The target is a bacterial hemerythrin family protein.

Target sequence: MSDIFKWNDEYLIGIDEIDEQHKRLFSIAATFEQAKTDSQSIKALMEVFRYTREHFTLEEEFMKKVNYPGYYEHEQEHETFIDELNDLVADFDNSLEERDKLIALLAHWVVDHICNSDHLISSFVDTKT

Starting minibinder: SEEEKAFFKAMLKIYRLLVKKGKIEAADAFIDFFEELANSGDVEFVREFLKKYGISEEEAEYIIEKLEELLQ

The two are predicted to dock like this:
Amino acid sequence: MSDIFKWNDEYLIGIDEIDEQHKRLFSIAATFEQAKTDSQSIKALMEVFRYTREHFTLEEEFMKKVNYPGYYEHEQEHETFIDELNDLVADFDNSLEERDKLIALLAHWVVDHICNSDHLISSFVDTKT
Amino acid sequence: SEEEKAFFKAMLKIYRLLVKKGKIEAADAFIDFFEELANSGDVEFVREFLKKYGISEEEAEYIIEKLEELLQ
């Protein structure tokens, strides 16, 4: 139904392992949006936590590896997302209202964070080399 | 349906607890076997599952106590 979580090559930042994880995050977010049952929704949310943990770990390790000067600010964005996700899921009842809030959070995180914050990492790497 | 919602909230909270404690292999297995764990209705099945994936007996007991609190 929705195209919010459809992958677009314009989202590539040019760092292969990060780009692959971004594609997986889009897929998992789409799975949550398309879930039809409570069981499917909860499993998809667990997958969101799993892939987010894996992605943030990889991205933060990469930022340290390349000495990205914006590391602290970027890490704070990651922590803010996790806090917001935890707040929304604490009383999650799979109602349309709660689903809409989570979809909006995921859309902001998956699309806007990649487009605005993650590109700064690749831009820094490009200037360093 | 209220009981189902409480169950699903409990499972999500247990998953998040496993991750918080750094028990990543167990957390990943919890996702992979979610339907089997959910349909068991058996605290001992969940306890043995946790121990199979490297959770100490002490930690498994703590997690099971939290599960029981959430289901009540």

All structures and binding outcomes here are computational predictions, not measurements.

Problem. True or false: the binder variant V19->E/I24->L is predicted to bind less tightly than the starting design.

Solution. False; predicted binding is tighter, and this variant becomes the incumbent, the base for further replacements. Binder V19 only grazes target R53, whereas E19 packs against it and forms a salt bridge. Position 24 touches R53 either way. The charge pair plausibly helps, though neither replacement is tested alone.

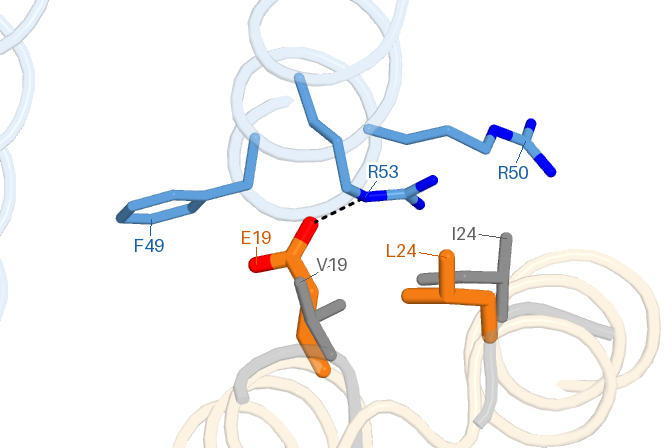
V19->E/I24->L beside target F49, R50 and R53, with old side chains gray, new ones orange and target residues blue. The close-ups each come from a single predicted structure, whose polar contacts are dashed; the text follows the consensus of the predictions, so the two can differ.

Problem. Will L12->F let the binder engage the target more strongly?

Solution. No, about as strongly in the prediction, so L12 stays. Leucine rests on target I42, while phenylalanine also reaches L45, M46, F49 and V89. Wider hydrophobic contact brings no evident benefit here.

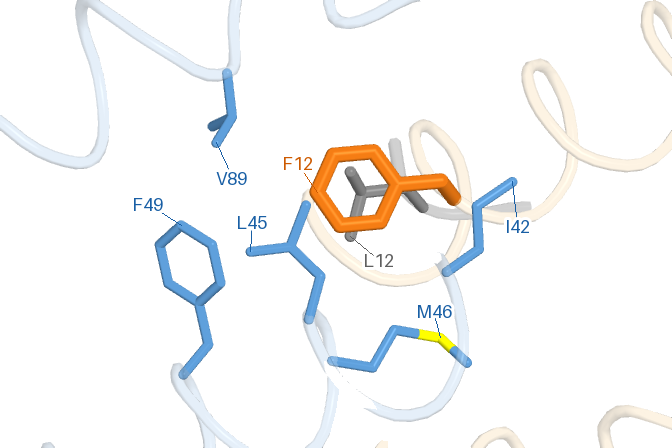
L12->F among target I42, L45, M46, F49 and V89.

Problem. Could you say whether the binder attaches better after F8->E?

Solution. Yes, it is predicted to attach better, and E8 is kept. Binder F8 lies against target D38 and S39. Glutamate retains the S39 contact, and binder E35 gains a salt bridge to target K43. A polar residue may suit this polar spot, although the nearby negative charge of D38 makes the gain hard to explain.

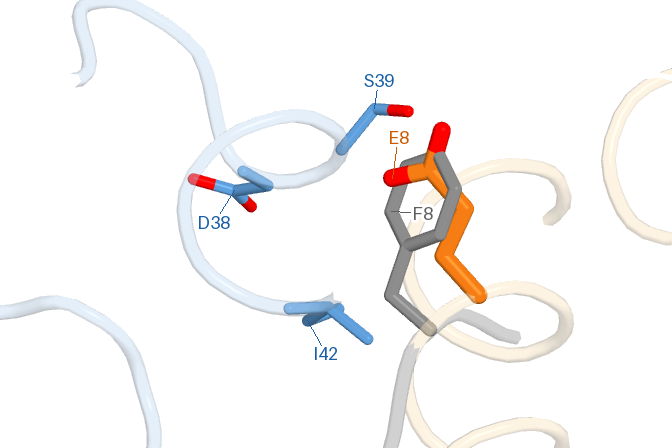
F8->E near target D38, S39 and I42.

Problem. Is binding preserved, improved or reduced following E8->K/L12->K?

Solution. Predicted binding is greatly reduced. In the incumbent, E8 touches target S39 and L12 touches target M46; the variant cannot be placed reliably on the target. Burying a lysine at position 12 could be costly, but the two effects cannot be separated.

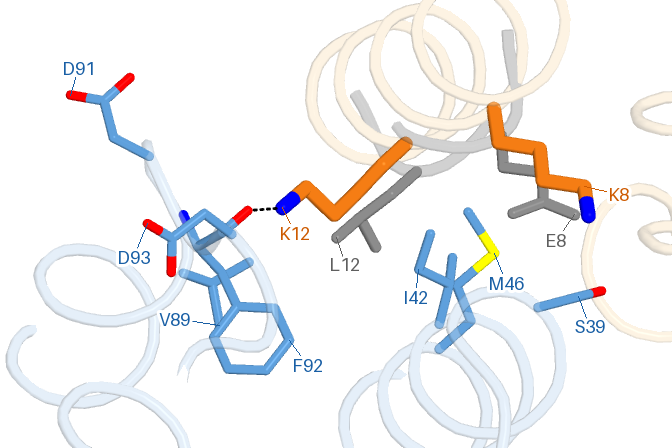
E8->K/L12->K with target residues including S39, I42 and M46.

Problem. Is I31->Y a favourable change for binding?

Solution. No, it is computed to be unfavourable. Binder I31, on helix 2, sits against target M46, E47 and R50. Tyrosine keeps these, reaches K43 and hydrogen-bonds to E47. The added contacts do not explain the decline; perhaps the ring fits less comfortably.

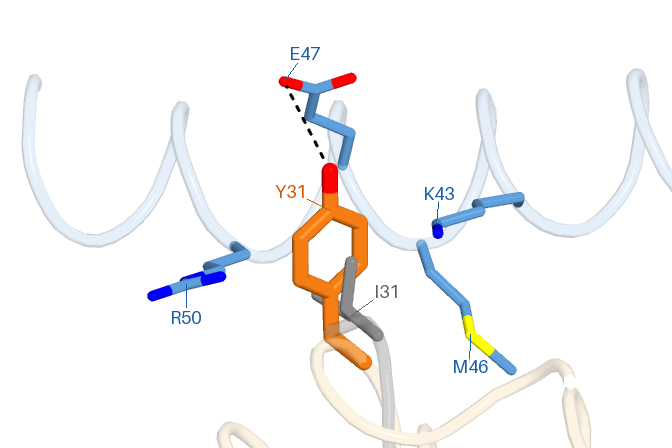
I31->Y beside target K43, M46, E47 and R50.

Problem. True or false: Y15->F/F34->Y binds less tightly than the incumbent.

Solution. False; modelled binding is tighter, and both replacements carry forward. Binder F15 loses tyrosine's hydrogen bond to the target R50 backbone but still meets the hydrophobic M46 and F49. Binder Y34 covers target S39, I42, K43 and M46 as before, and binder E8 gains a hydrogen bond to S39. Either replacement could be responsible.

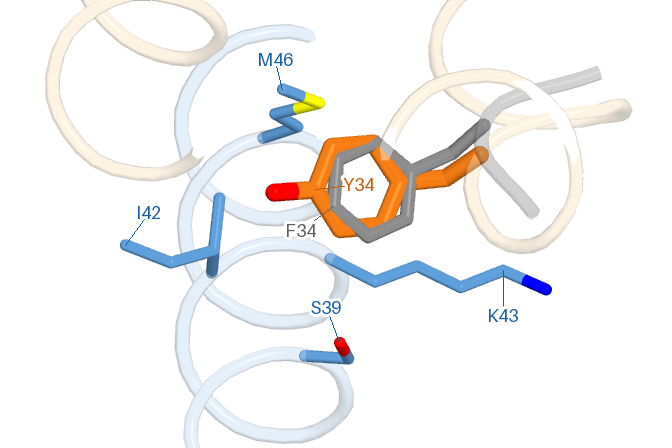
F34->Y against target S39, I42, K43 and M46.

Problem. Will L12->A/R16->D strengthen the binder's hold?

Solution. No, the predicted hold is far weaker. Binder L12 loses its packing against target I42, and replacing R16 removes contact with target F49 and a hydrogen bond to N86. Both shorter side chains scarcely reach the target, probably leaving helix 1 poorly supported.

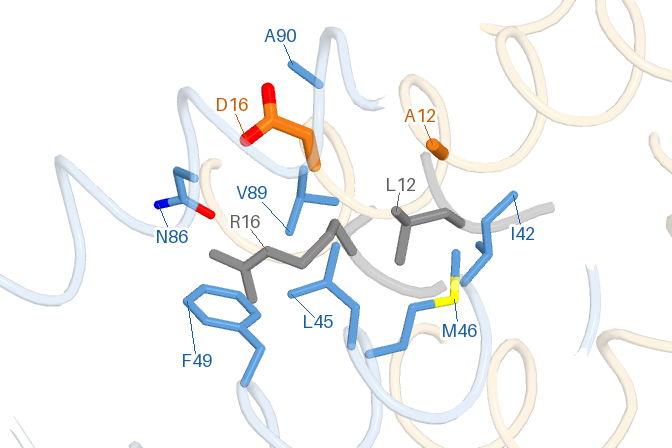
L12->A/R16->D with target residues including I42, F49 and N86.

Problem. Does the binder attach better after R16->L/K20->Q?

Solution. No, it is expected to attach about as before, and the incumbent stands. Binder L16 gives up the hydrogen bond to target N86 but keeps F49 and adds V89, so nonpolar packing may compensate. Binder position 20 has no lasting contact in either form.

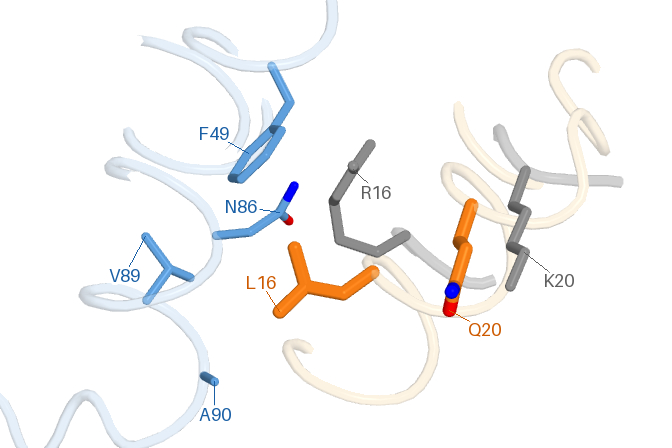
R16->L/K20->Q near target F49, N86, V89 and A90.

Problem. Does A38->D preserve, improve or reduce binding?

Solution. It sharply reduces predicted binding. Binder A38 just brushes target S39, and aspartate finds no stable partner. Binder D28 and D32 lose their salt bridges to target R50, and E8 its hydrogen bond to target S39. A larger, charged residue here appears to shift the interface.

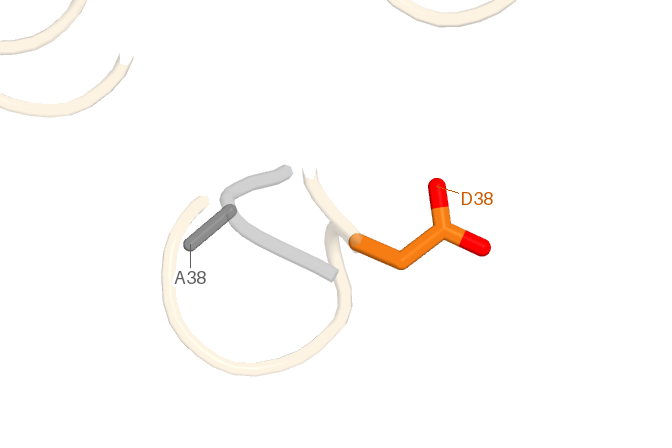
A38->D with the old binder overlaid on the new pose and no target residue near enough to draw.

Problem. Could you say whether R47->Y favours binding?

Solution. It is neutral in the prediction and is not adopted. Binder position 47 lies on helix 3, where neither residue makes sustained contact with the target.

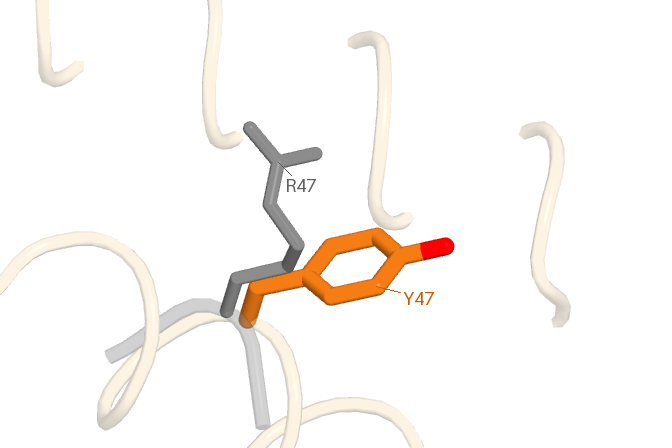
R47->Y, with no target residue close enough to show.

Problem. True or false: L12->A binds less tightly than the incumbent.

Solution. True, it is predicted to bind far less tightly. Binder L12 packs against target I42, whereas alanine only skims I42 and M46. This replacement alone suffices for a large loss, probably by leaving hydrophobic space unfilled.

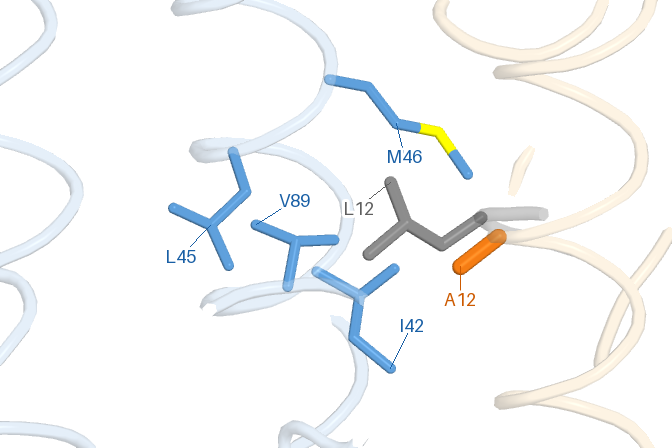
L12->A among target I42, L45, M46 and V89.

Problem. Will R16->G/E35->W let the binder engage more strongly?

Solution. No, less strongly by prediction. Binder G16 loses arginine's contacts with target F49 and N86, and W35 trades a salt bridge with target K43 for packing against S39 and K43. Either loss could matter, as could glycine's tendency to loosen helices.

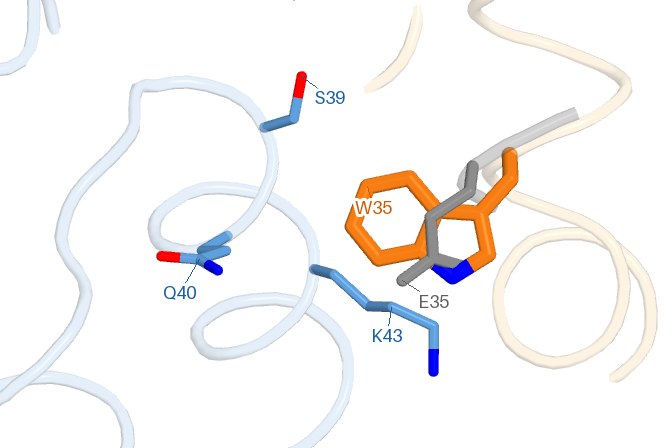
E35->W beside target S39, Q40 and K43.

Problem. After R16->L alone, does the binder attach better?

Solution. No, modelled attachment is about the same, so R16 remains. Leucine keeps contact with target F49 without bonding to N86, and binder K13 gains a salt bridge to target D91. The N86 hydrogen bond seems replaceable.

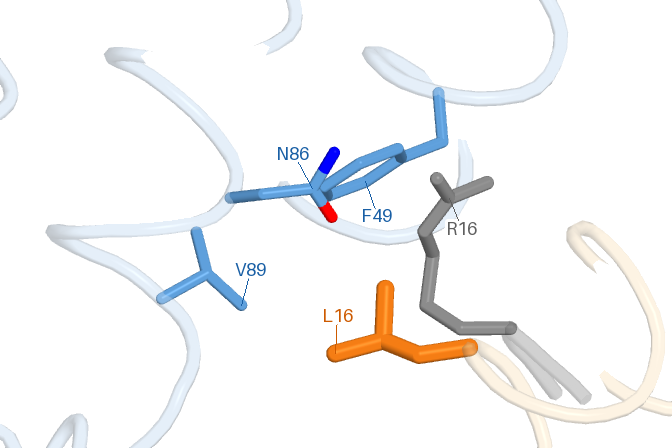
R16->L near target F49, N86 and V89.

Problem. Is binding preserved, improved or reduced following K9->R/V43->P?

Solution. Predicted binding is preserved, and the incumbent stays. Binder K9 grazes target F92, and arginine is similarly peripheral. Binder position 43, on helix 3, holds no steady contact before or after.

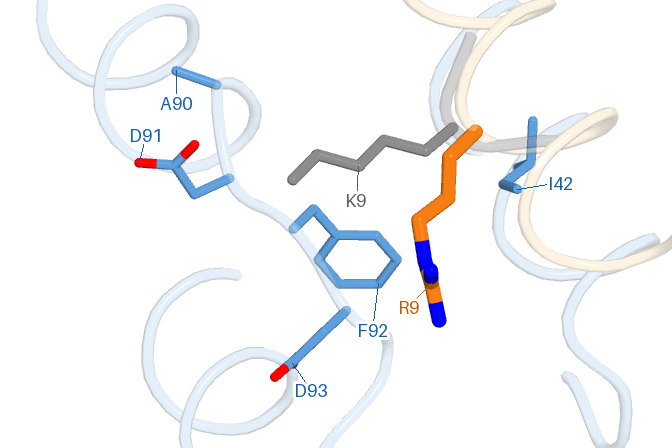
K9->R with target residues including I42, F92 and D93.

Problem. Is E68->K/L71->I favourable for binding?

Solution. It is computed to be neither favourable nor harmful, and is not kept. Both positions lie on binder helix 4 and engage the target in neither design, which probably explains the tolerated charge reversal.

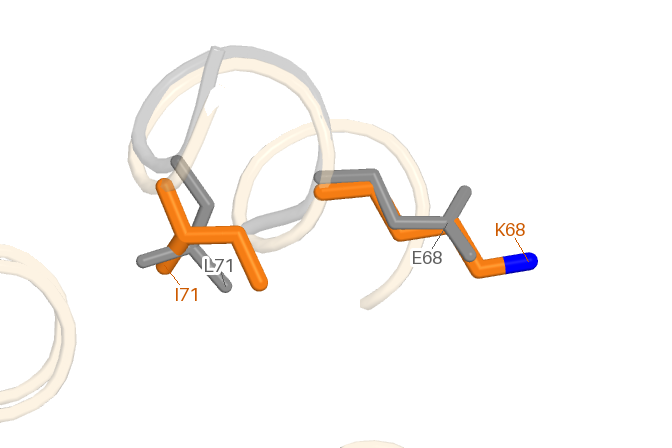
E68->K/L71->I, with no target residue within drawing range.

Problem. True or false: R16->L/D28->E binds less tightly than the incumbent.

Solution. True, predicted binding weakens. Binder L16 again touches target F49 and V89. Binder E28 keeps aspartate's salt bridges to target R50 and R53 but approaches the negative E54. Since R16->L alone is neutral, the longer acid is the likelier cause, possibly through repulsion.

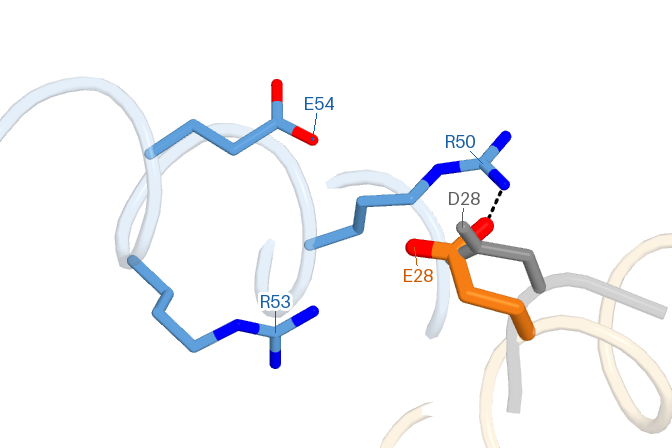
D28->E beside target R50, R53 and E54.

Problem. Will E19->W/A38->H give stronger engagement?

Solution. No, modelled engagement is much weaker. Binder W19 lies across target F49, R50 and R53 but forfeits the salt bridge to R53, while binder R16 loses target F49 and N86. Binder H38, like alanine, hardly reaches target S39. The lost charge pair or added bulk at either site may be responsible.

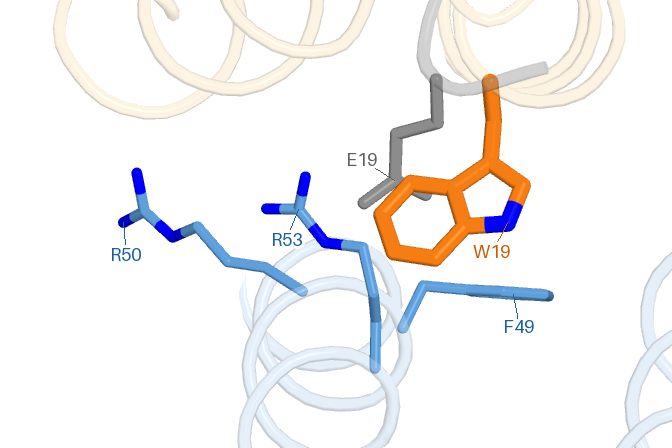
E19->W against target F49, R50 and R53.

Problem. Could you say whether the binder attaches better after L24->T/I31->L?

Solution. No, it is predicted to attach far less well. Binder T24 largely loses leucine's packing against target R53, while L31 meets target K43, M46, E47 and R50 just as isoleucine does. Reduced cover of R53 or altered branching at position 31 could explain the drop.

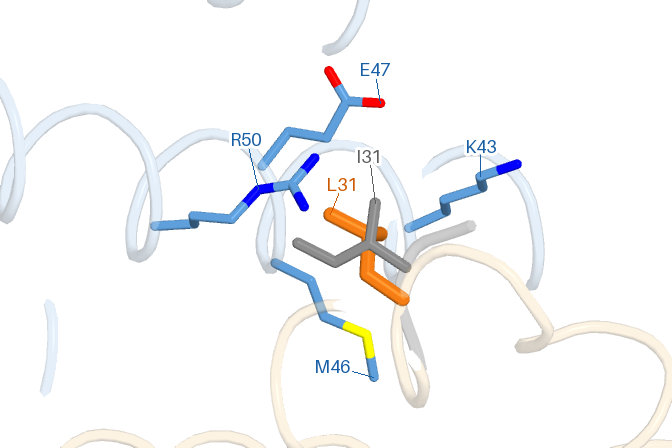
I31->L beside target K43, M46, E47 and R50.

The best design overall is F8->E/Y15->F/V19->E/I24->L/F34->Y. Its interface is confidently modelled, and it is predicted to bind far better than the start.

Final sequence: SEEEKAFEKAMLKIFRLLEKKGKLEAADAFIDFYEELANSGDVEFVREFLKKYGISEEEAEYIIEKLEELLQ

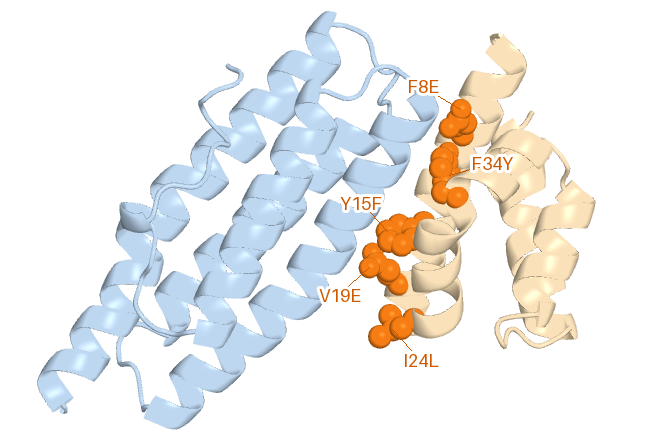
The final complex, with the target pale blue, the binder pale orange and side chains that differ from the start as orange spheres.

The predictions favour a hydrophobic centre on binder helices 1 and 2, with L12, F15, I31 and Y34 covering target I42, M46 and F49. Position 12 needs a sizeable nonpolar side chain, leucine or phenylalanine. Isoleucine fares best of those tried at 31, and 16 accepts arginine or leucine.

Around this centre they favour acids facing the target's basic residues: binder E19, D28 and D32 at target R50 and R53, and binder E35 at target K43. Binder L24 also packs against R53, and glutamate outperforms phenylalanine at position 8, beside target S39.

They disfavour alanine at binder position 12, tyrosine at 31, aspartate at 38 and probably glutamate at 28. Both variants that exchange a salt-bridging glutamate for tryptophan also fare worse, though each carries a second replacement. The replacements tried on helices 3 and 4 offer no predicted gain.